The binder covered a surface of the large ribosomal subunit protein uL24 that combined two kinds of chemistry. In one part, loops and a short helix offered small or nonpolar side chains and exposed backbone groups. In the other, lysines and arginines formed a positively charged patch. Binding was never measured, and all the structures and outcomes described here came from computational prediction.

The target sequence was: MQTKKYHVAKGDTVMVIAGKEKAKTGKVLQVLPKKDAVIVEGLNMVKRHVRARGNEPGGITEKEAALHVSNVQLYCTKCVKPVRTRIKVLENGEKQRTCVKCDSSLEN

The 74-residue minibinder began as: GPYTEEEYLNLVIAALWAFLDENEDRLSDDDYDRVLEAMIKIVAYYEENGLLDRSVEPEVMGEIIWDEIMRAIA

A model of the two together, with the target as the first chain:
Amino acid sequence: MQTKKYHVAKGDTVMVIAGKEKAKTGKVLQVLPKKDAVIVEGLNMVKRHVRARGNEPGGITEKEAALHVSNVQLYCTKCVKPVRTRIKVLENGEKQRTCVKCDSSLEN
Amino acid sequence: GPYTEEEYLNLVIAALWAFLDENEDRLSDDDYDRVLEAMIKIVAYYEENGLLDRSVEPEVMGEIIWDEIMRAIA
């Protein structure tokens, strides 16, 4: 069975490289494989009407809508740019993703 | 038309990622960074100046932009 590989994963800090959210950064909250998309914290906000329930008032709330995976790239905060990652194998055998430019860890 | 603006942009960028994947083995880490930076800049330029003509197939538009990227880093 083959699975689709994405260049970003949940927890990654990414930058949007095109479209209306271009140049904005945020943390990937969720990957949506069926849509080839990601949910990025604070980006692509859409409004929803929430009905009043019991003592809770209704109103307009915002939540993140999906962004296509092609529009985002992993972002290194130390290099202050989108980057490619490398796998580094630690002494205990565990793997971590690192920035190819500065070798800092990109794991959360 | 067959694509919204958002759908077209996504398909063009997907084509560019495919071109980058096809050439990755021949790129140093520094050249990869130069390609990525050029891709971001050139796509932004096309988007901002109305050069993403949706009557052109997305893969063909991707190839046009890819050729420009390659010239920019030559």
């Amino acid at each position: 069975m083959q699975t689709k590989k994405y260049h970003v994963a949940k927890g990654d800090t990414v930058m949007v490289i095109a479209g209306k959210e271009k140049a904005k950064t945020g943390k990937v909250l969720q990957v949506l494989p069926k849509k080839d998309a990601v949910i990025v914290e604070g980006l692509n906000m859409v409004k929803r009407h929430v009905r009043a329930r019991g003592n809770e008032p209704g109103g307009i709330t915002e939540k993140e809508a999906a962004l296509h995976v092609s529009n985002v790239q992993l972002y290194c905060t130390k290099c202050v740019k989108p980057v490619r990652t490398r796998i580094k194998v630690l002494e205990n055998g565990e793997k971590q993703r690192t920035c190819v430019k500065c070798d800092s860890s990109l794991e959360n | 038309g067959p694509y919204t603006e958002e759908e077209y942009l996504n398909l063009v960028i997907a084509a560019l990622w495919a071109f980058l994947d096809e050439n990755e083995d021949r790129l140093s880490d520094d050249d990869y960074d130069r390609v990525l930076e050029a891709m971001i800049k050139i796509v932004a330029y096309y988007e901002e100046n109305g050069l993403l003509d949706r009557s052109v197939e997305p893969e063909v538009m991707g190839e046009i932009i890819w050729d420009e990227i390659m010239r920019a880093i030559a």

In the starting model, the binder's first helix laid L9, I13 and W17 across target I17, A18 and S70, while its N10 met target H68 and N71. The second helix presented D29, D30 and D33 to the basic patch of target K81, R84, R86 and K101. Farther along, binder E47 and E48 paired with target K22. Each mutant was made from, and compared with, the best design so far, called the baseline.

The first mutant, L9->Q in the binder's first helix, was predicted to be damaging. Leucine had rested against target A18, whereas the glutamine mutant could not be placed on the target with confidence. Alanine offers only a methyl group, so a polar amide was probably a poorer partner for it than a hydrocarbon side chain. The starting design remained the baseline.

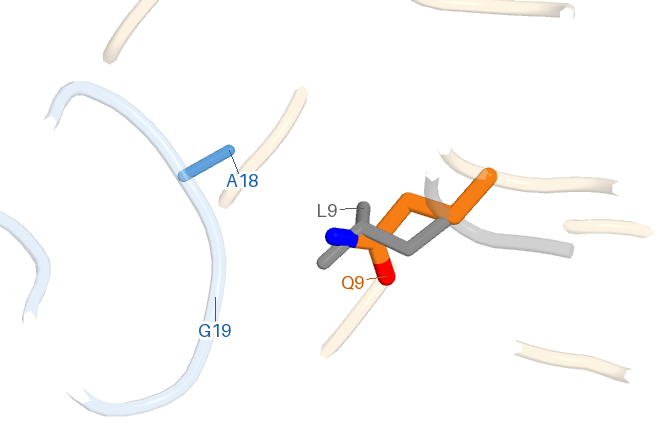
Binder change L9->Q is shown beside target A18 and G19, with the old side chain in gray, the new one in orange and target residues in blue. The close-ups each come from a single predicted structure, whose polar contacts are dashed; only those that persist from model to model count as bonds in the text.

E24->V, later in the same helix, was predicted to be advantageous. Glutamate had lain against target R84 and formed a salt bridge with it, while valine only grazed that residue. The contacts did not explain the gain, although they suggested that this salt bridge was dispensable. V24 became part of the baseline.

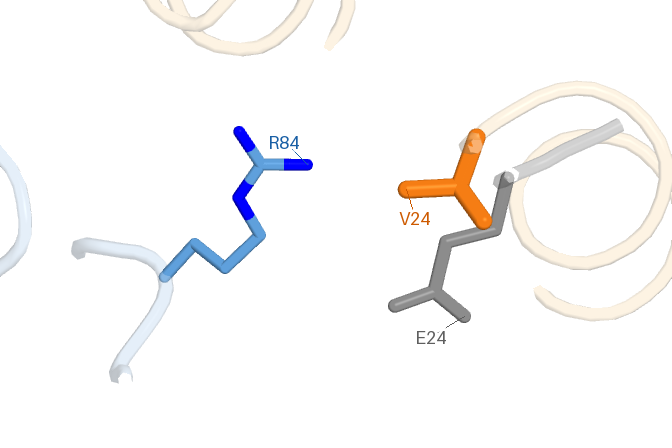
Binder change E24->V is shown beside target R84.

When L9->Q was tried on this new baseline, the predicted effect was severely damaging. The leucine contact with target A18 again gave way to an uncertain placement. A loss in both backgrounds strengthened the inference that this position needed a nonpolar side chain, and L9 stayed.

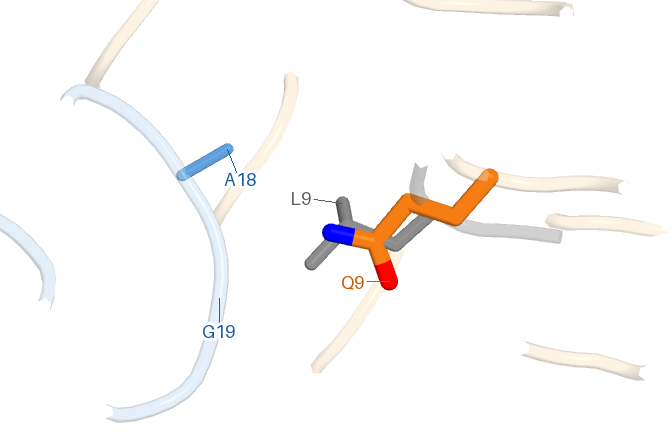
Binder change L9->Q is shown with target A18 and G19.

In the second helix, D33->E was predicted to be highly damaging. Aspartate had formed a salt bridge with target K81 and leaned on target K101, but the mutant gave no reliable complex. Since glutamate keeps the charge and adds one methylene group, reach or flexibility was the likely problem. D33 was retained.

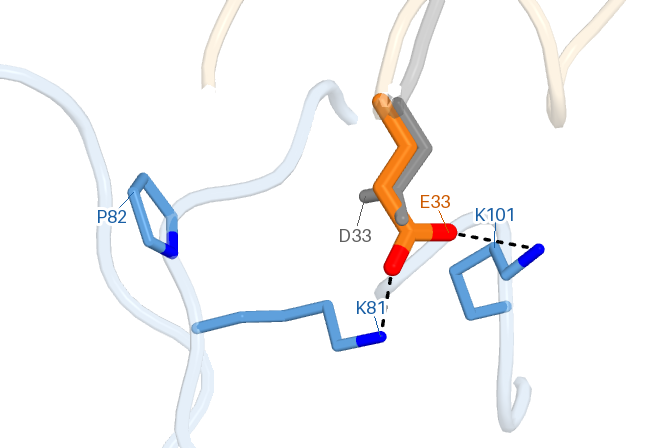
Binder change D33->E is shown among target K81, P82 and K101.

The prediction for V24->W was strongly damaging. Valine had scarcely reached target R84, and with tryptophan the binder's position became uncertain. An indole ring can stack against arginine, but its bulk may have been hard to accommodate here. The baseline kept valine.

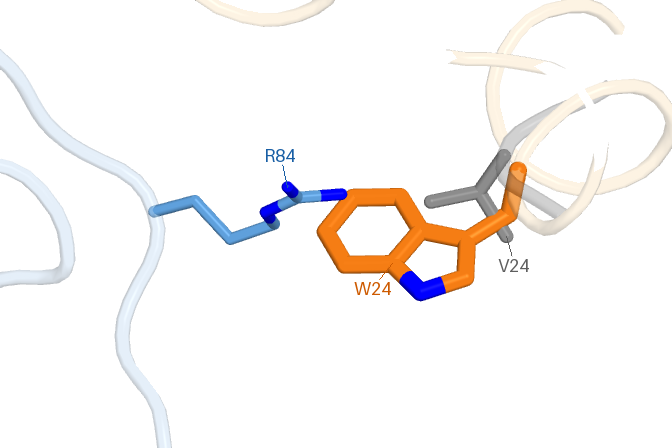
Binder change V24->W is shown near target R84, with the mutant superimposed on the earlier design's pose.

A double mutant, D29->N with E48->K, was predicted to be very damaging. At opposite ends of the second helix, D29 had formed salt bridges with target R84 and R86, and E48 with target K22. One change removed a negative charge and the other reversed one, and no dependable arrangement emerged. A poorer match to the basic target was plausible, but neither change could be blamed individually. Both were discarded.

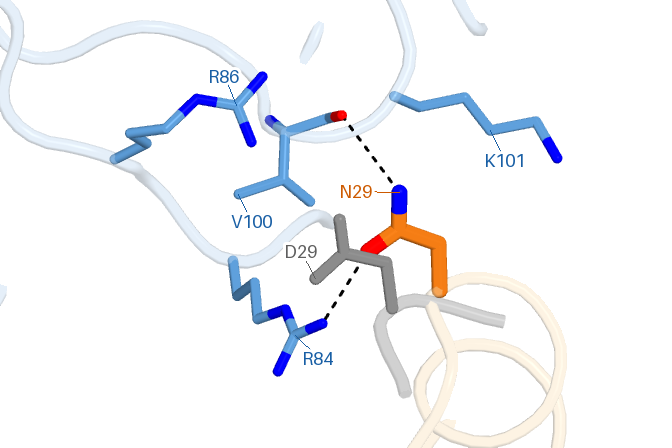
Binder change D29->N is shown with target R84, R86, V100 and K101.

Together, Y45->E in the second helix and E59->K in the third were predicted to be highly advantageous. Neither position touched the target consistently, before or after, although binder D33 gained a salt bridge with target K101. The benefit may have been indirect, perhaps through the way the helices settled together, but the contacts did not establish a cause or single out either change. Both joined V24 in the baseline.

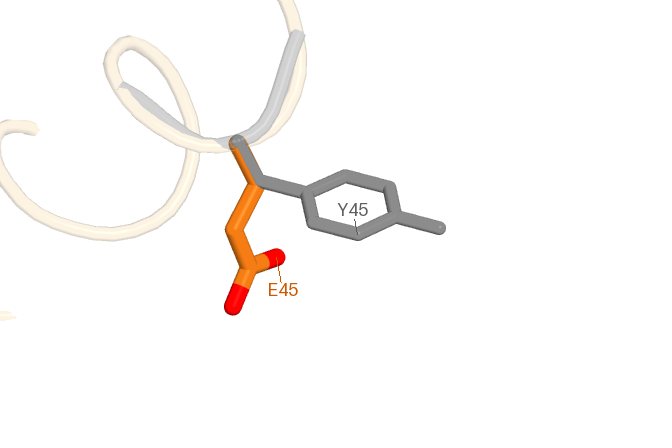
Binder change Y45->E is shown, with no target residue near enough to be drawn.

Combining N10->R and V24->T in the first helix was predicted to be severely damaging. In the baseline, N10 lay against target H68 and made a backbone hydrogen bond to target S70, while V24 brushed target R84. The mutant had no trustworthy placement. Threonine resembles valine in shape, so the long, charged arginine was the more drastic substitution, but their effects were not separated. Neither was kept.

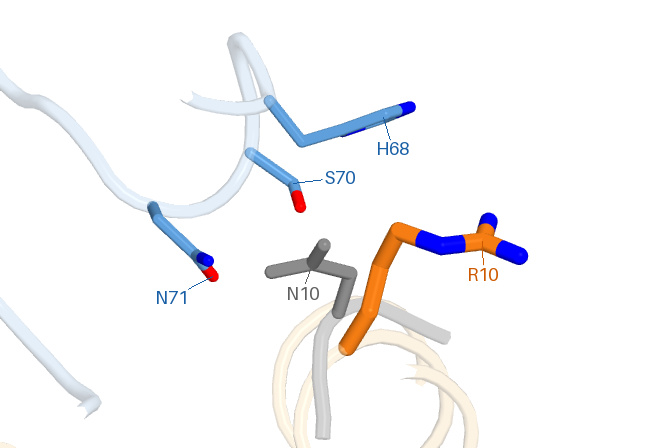
Binder change N10->R is shown beside target H68, S70 and N71.

E47->G, near the end of the second helix, was predicted to be strongly damaging. Glutamate had hydrogen-bonded to the backbone of target G19, and without it the complex was poorly defined. Glycine has no side chain to make that bond and also tends to loosen helices, so either effect could have contributed. E47 stayed.

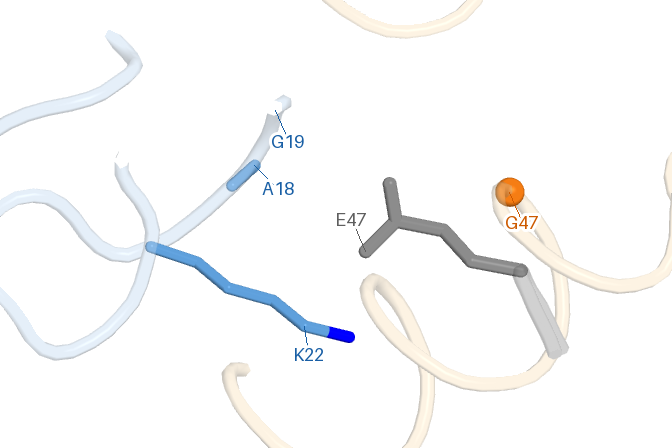
Binder change E47->G is shown with target A18, G19 and K22.

For the pair D33->G and E47->N, the prediction was highly damaging. D33 had formed salt bridges with target K81 and K101, and E47 had reached the backbone of target G19. The mutant could not be positioned reliably. Although the blame could not be divided, the result agreed with the earlier single changes in suggesting that both sites depended on their particular acidic side chains. The baseline was unchanged.

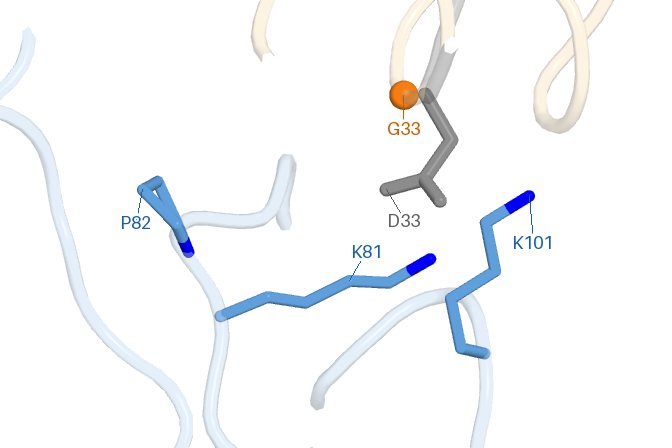
Binder change D33->G is shown among target K81, P82 and K101.

In the middle of the first helix, I13->M was predicted to be advantageous. Isoleucine had contacted only target S70 in the baseline, whereas methionine reached target I17 and A18 as well. Its longer, unbranched chain probably followed this surface more closely. Elsewhere, binder N10 exchanged its backbone hydrogen bond to target S70 for a hydrogen bond to target N71. Binder E47 gained a salt bridge with target K22, and binder W17 lost contact with target Q73. M13 was carried forward.

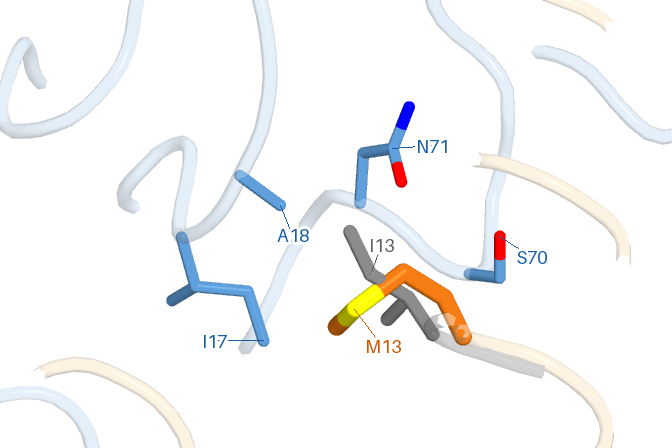
Binder change I13->M is shown with target I17, A18, S70 and N71.

M13->R was predicted to be very damaging. Methionine's contacts with target I17, A18 and S70 gave way to an uncertain complex. Arginine is also long and flexible, but its charged tip is costly to remove from water and probably suited this largely nonpolar spot poorly. Methionine remained.

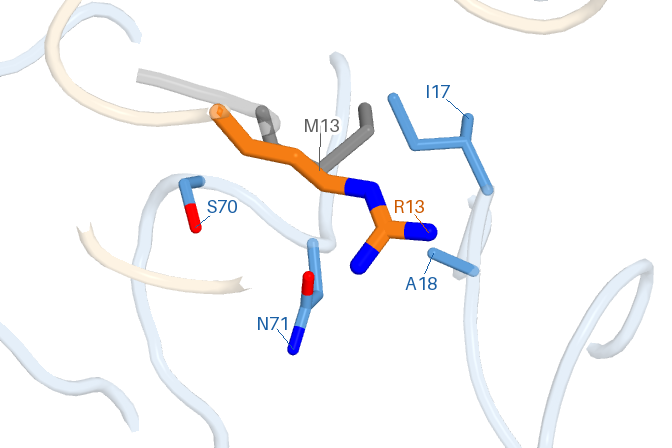
Binder change M13->R is shown with target I17, A18, S70 and N71.

Shortening an acid in the second helix, E37->D, was predicted to be tolerated, with essentially no difference from the baseline. Both side chains formed a salt bridge with target K81. Length therefore seemed to matter less here than at binder position 33. With no gain from the change, E37 stayed.

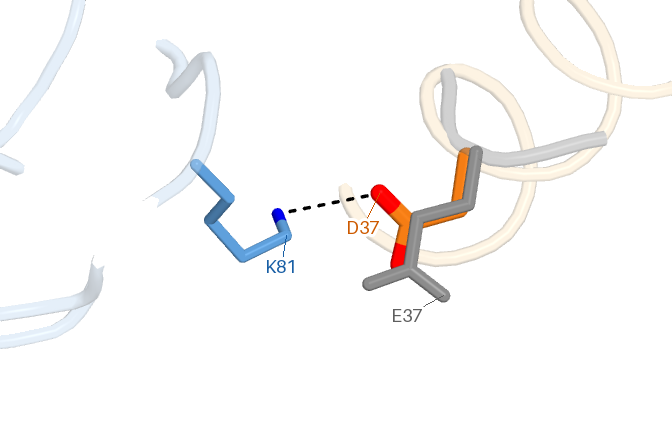
Binder change E37->D is shown beside target K81.

The mutant carrying M13->W and, in the third helix, E68->R was predicted to be severely damaging. M13 had fitted against target I17, A18 and S70, while E68 had no lasting contact. No reliable placement was found. The rigid indole may have crowded the interface, although the charge reversal could also have mattered. Neither change was adopted.

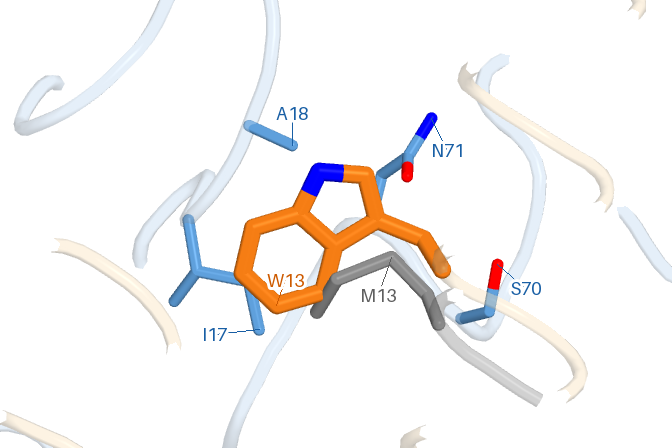
Binder change M13->W is shown with target I17, A18, S70 and N71.

Pairing M13->W with A72->E also gave a strongly damaging prediction. A72, near the end of the third helix, had made no consistent contact with the target, and the mutant's position was again uncertain. Suspicion fell on the shared loss of methionine's fit, though tryptophan had not been tested alone. The baseline stood.

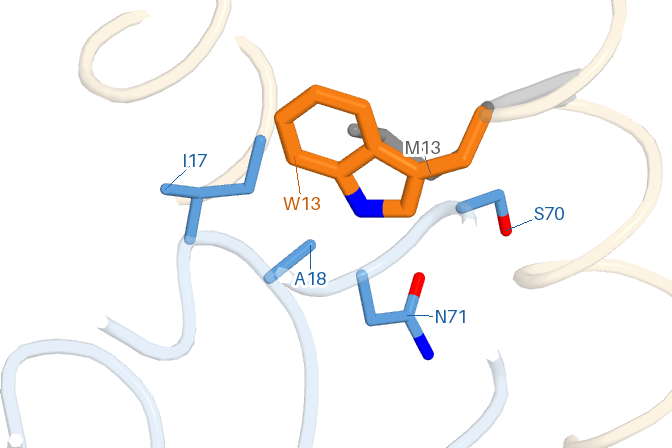
Binder change M13->W is shown near target I17, A18, S70 and N71, with the mutant superimposed on the earlier design's pose.

The single change N10->K was predicted to be highly damaging. Lysine still lay against target H68, but a backbone hydrogen bond to target S70 replaced the hydrogen bond to target N71. An earlier baseline had shown that same pattern with asparagine, so the exchange alone hardly explained so large a loss. Lysine's length or positive charge may have added to it. N10 was kept.

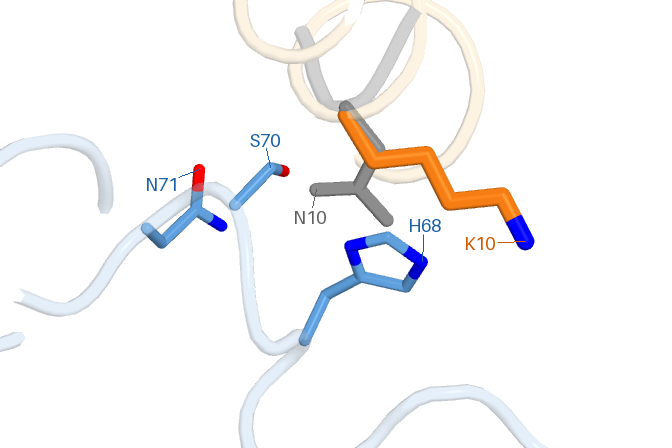
Binder change N10->K is shown beside target H68, S70 and N71.

M13->W combined with M70->L in the third helix was predicted to be very damaging. Unlike M13, M70 had no steady partner on the target, and the mutant yielded no dependable complex. Tryptophan had now fared badly with three different companions, which suggested, without proving, that it was too bulky for position 13. Both methionines stayed.

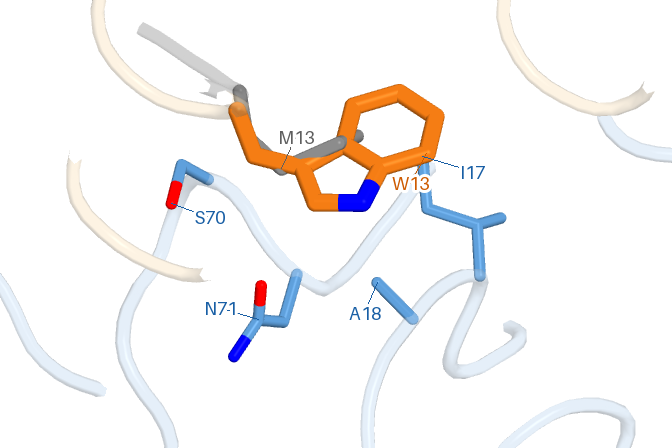
Binder change M13->W is shown among target I17, A18, S70 and N71.

Lengthening an amide with N10->Q was predicted to be damaging. Glutamine preserved the contact with target H68 but lost the hydrogen bond to target N71. Because the functional group was the same, the extra methylene probably carried it out of position. Taken with the lysine result, this pointed to a preference for the shorter asparagine, which was retained.

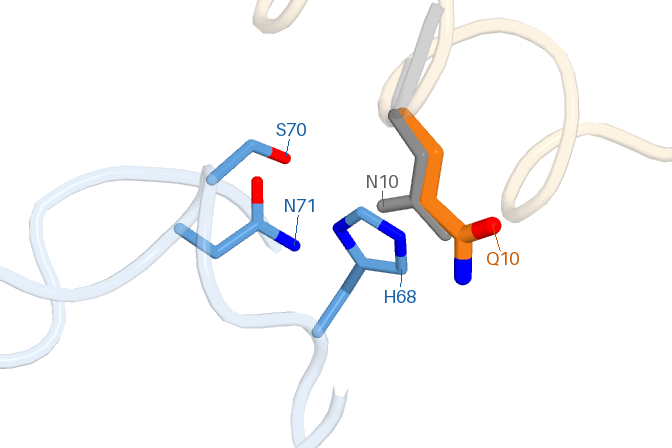
Binder change N10->Q is shown beside target H68, S70 and N71.

W17->Q in the first helix was predicted to be tolerated, leaving the design about level with the baseline. Tryptophan had covered target I17 and S70 and hydrogen-bonded to the latter's backbone. Glutamine instead touched target H7 and hydrogen-bonded to target Q73. New backbone hydrogen bonds also linked binder A14 to target S70, and binder V24 and L27 to target R84. These may have offset the loss of the ring, but the baseline kept W17.

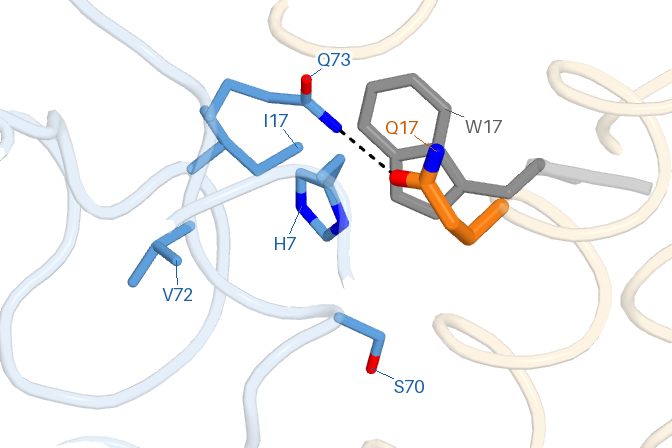
Binder change W17->Q is shown with target H7, I17, S70, V72 and Q73.

The best design overall carried I13->M, E24->V, Y45->E and E59->K. Together these changes were predicted to be highly advantageous relative to the start, and the interface was modelled with confidence.

Its sequence was: GPYTEEEYLNLVMAALWAFLDENVDRLSDDDYDRVLEAMIKIVAEYEENGLLDRSVEPKVMGEIIWDEIMRAIA

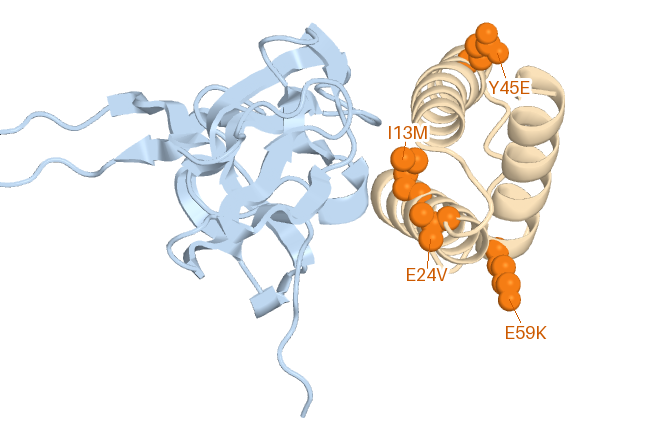
The whole final complex is shown with the target in pale blue, the binder in pale orange and the side chains that differ from the start as orange spheres.

Along the binder's first helix, the predictions favored a nonpolar leucine at position 9 against target A18, a short, neutral asparagine at 10 beside target H68 and N71, and a flexible methionine at 13 across target I17, A18 and S70. Position 17 accepted tryptophan or glutamine through different contacts, and position 24 did better with valine than with glutamate or tryptophan.

Along the second helix, they favored acids facing the target's lysines and arginines: aspartate at 33, either acid at 37, glutamate at 47 and probably aspartate at 29. Binder D30, Y32, L36, I40 and A44 completed the modelled interface but were never varied. Away from the interface, binder E45 and K59 were favored as a pair. The predictions argued against glutamine at 9, longer or positively charged side chains at 10, arginine and probably tryptophan at 13, a longer acid at 33, and stripping negative charge from the face that met the target's basic residues.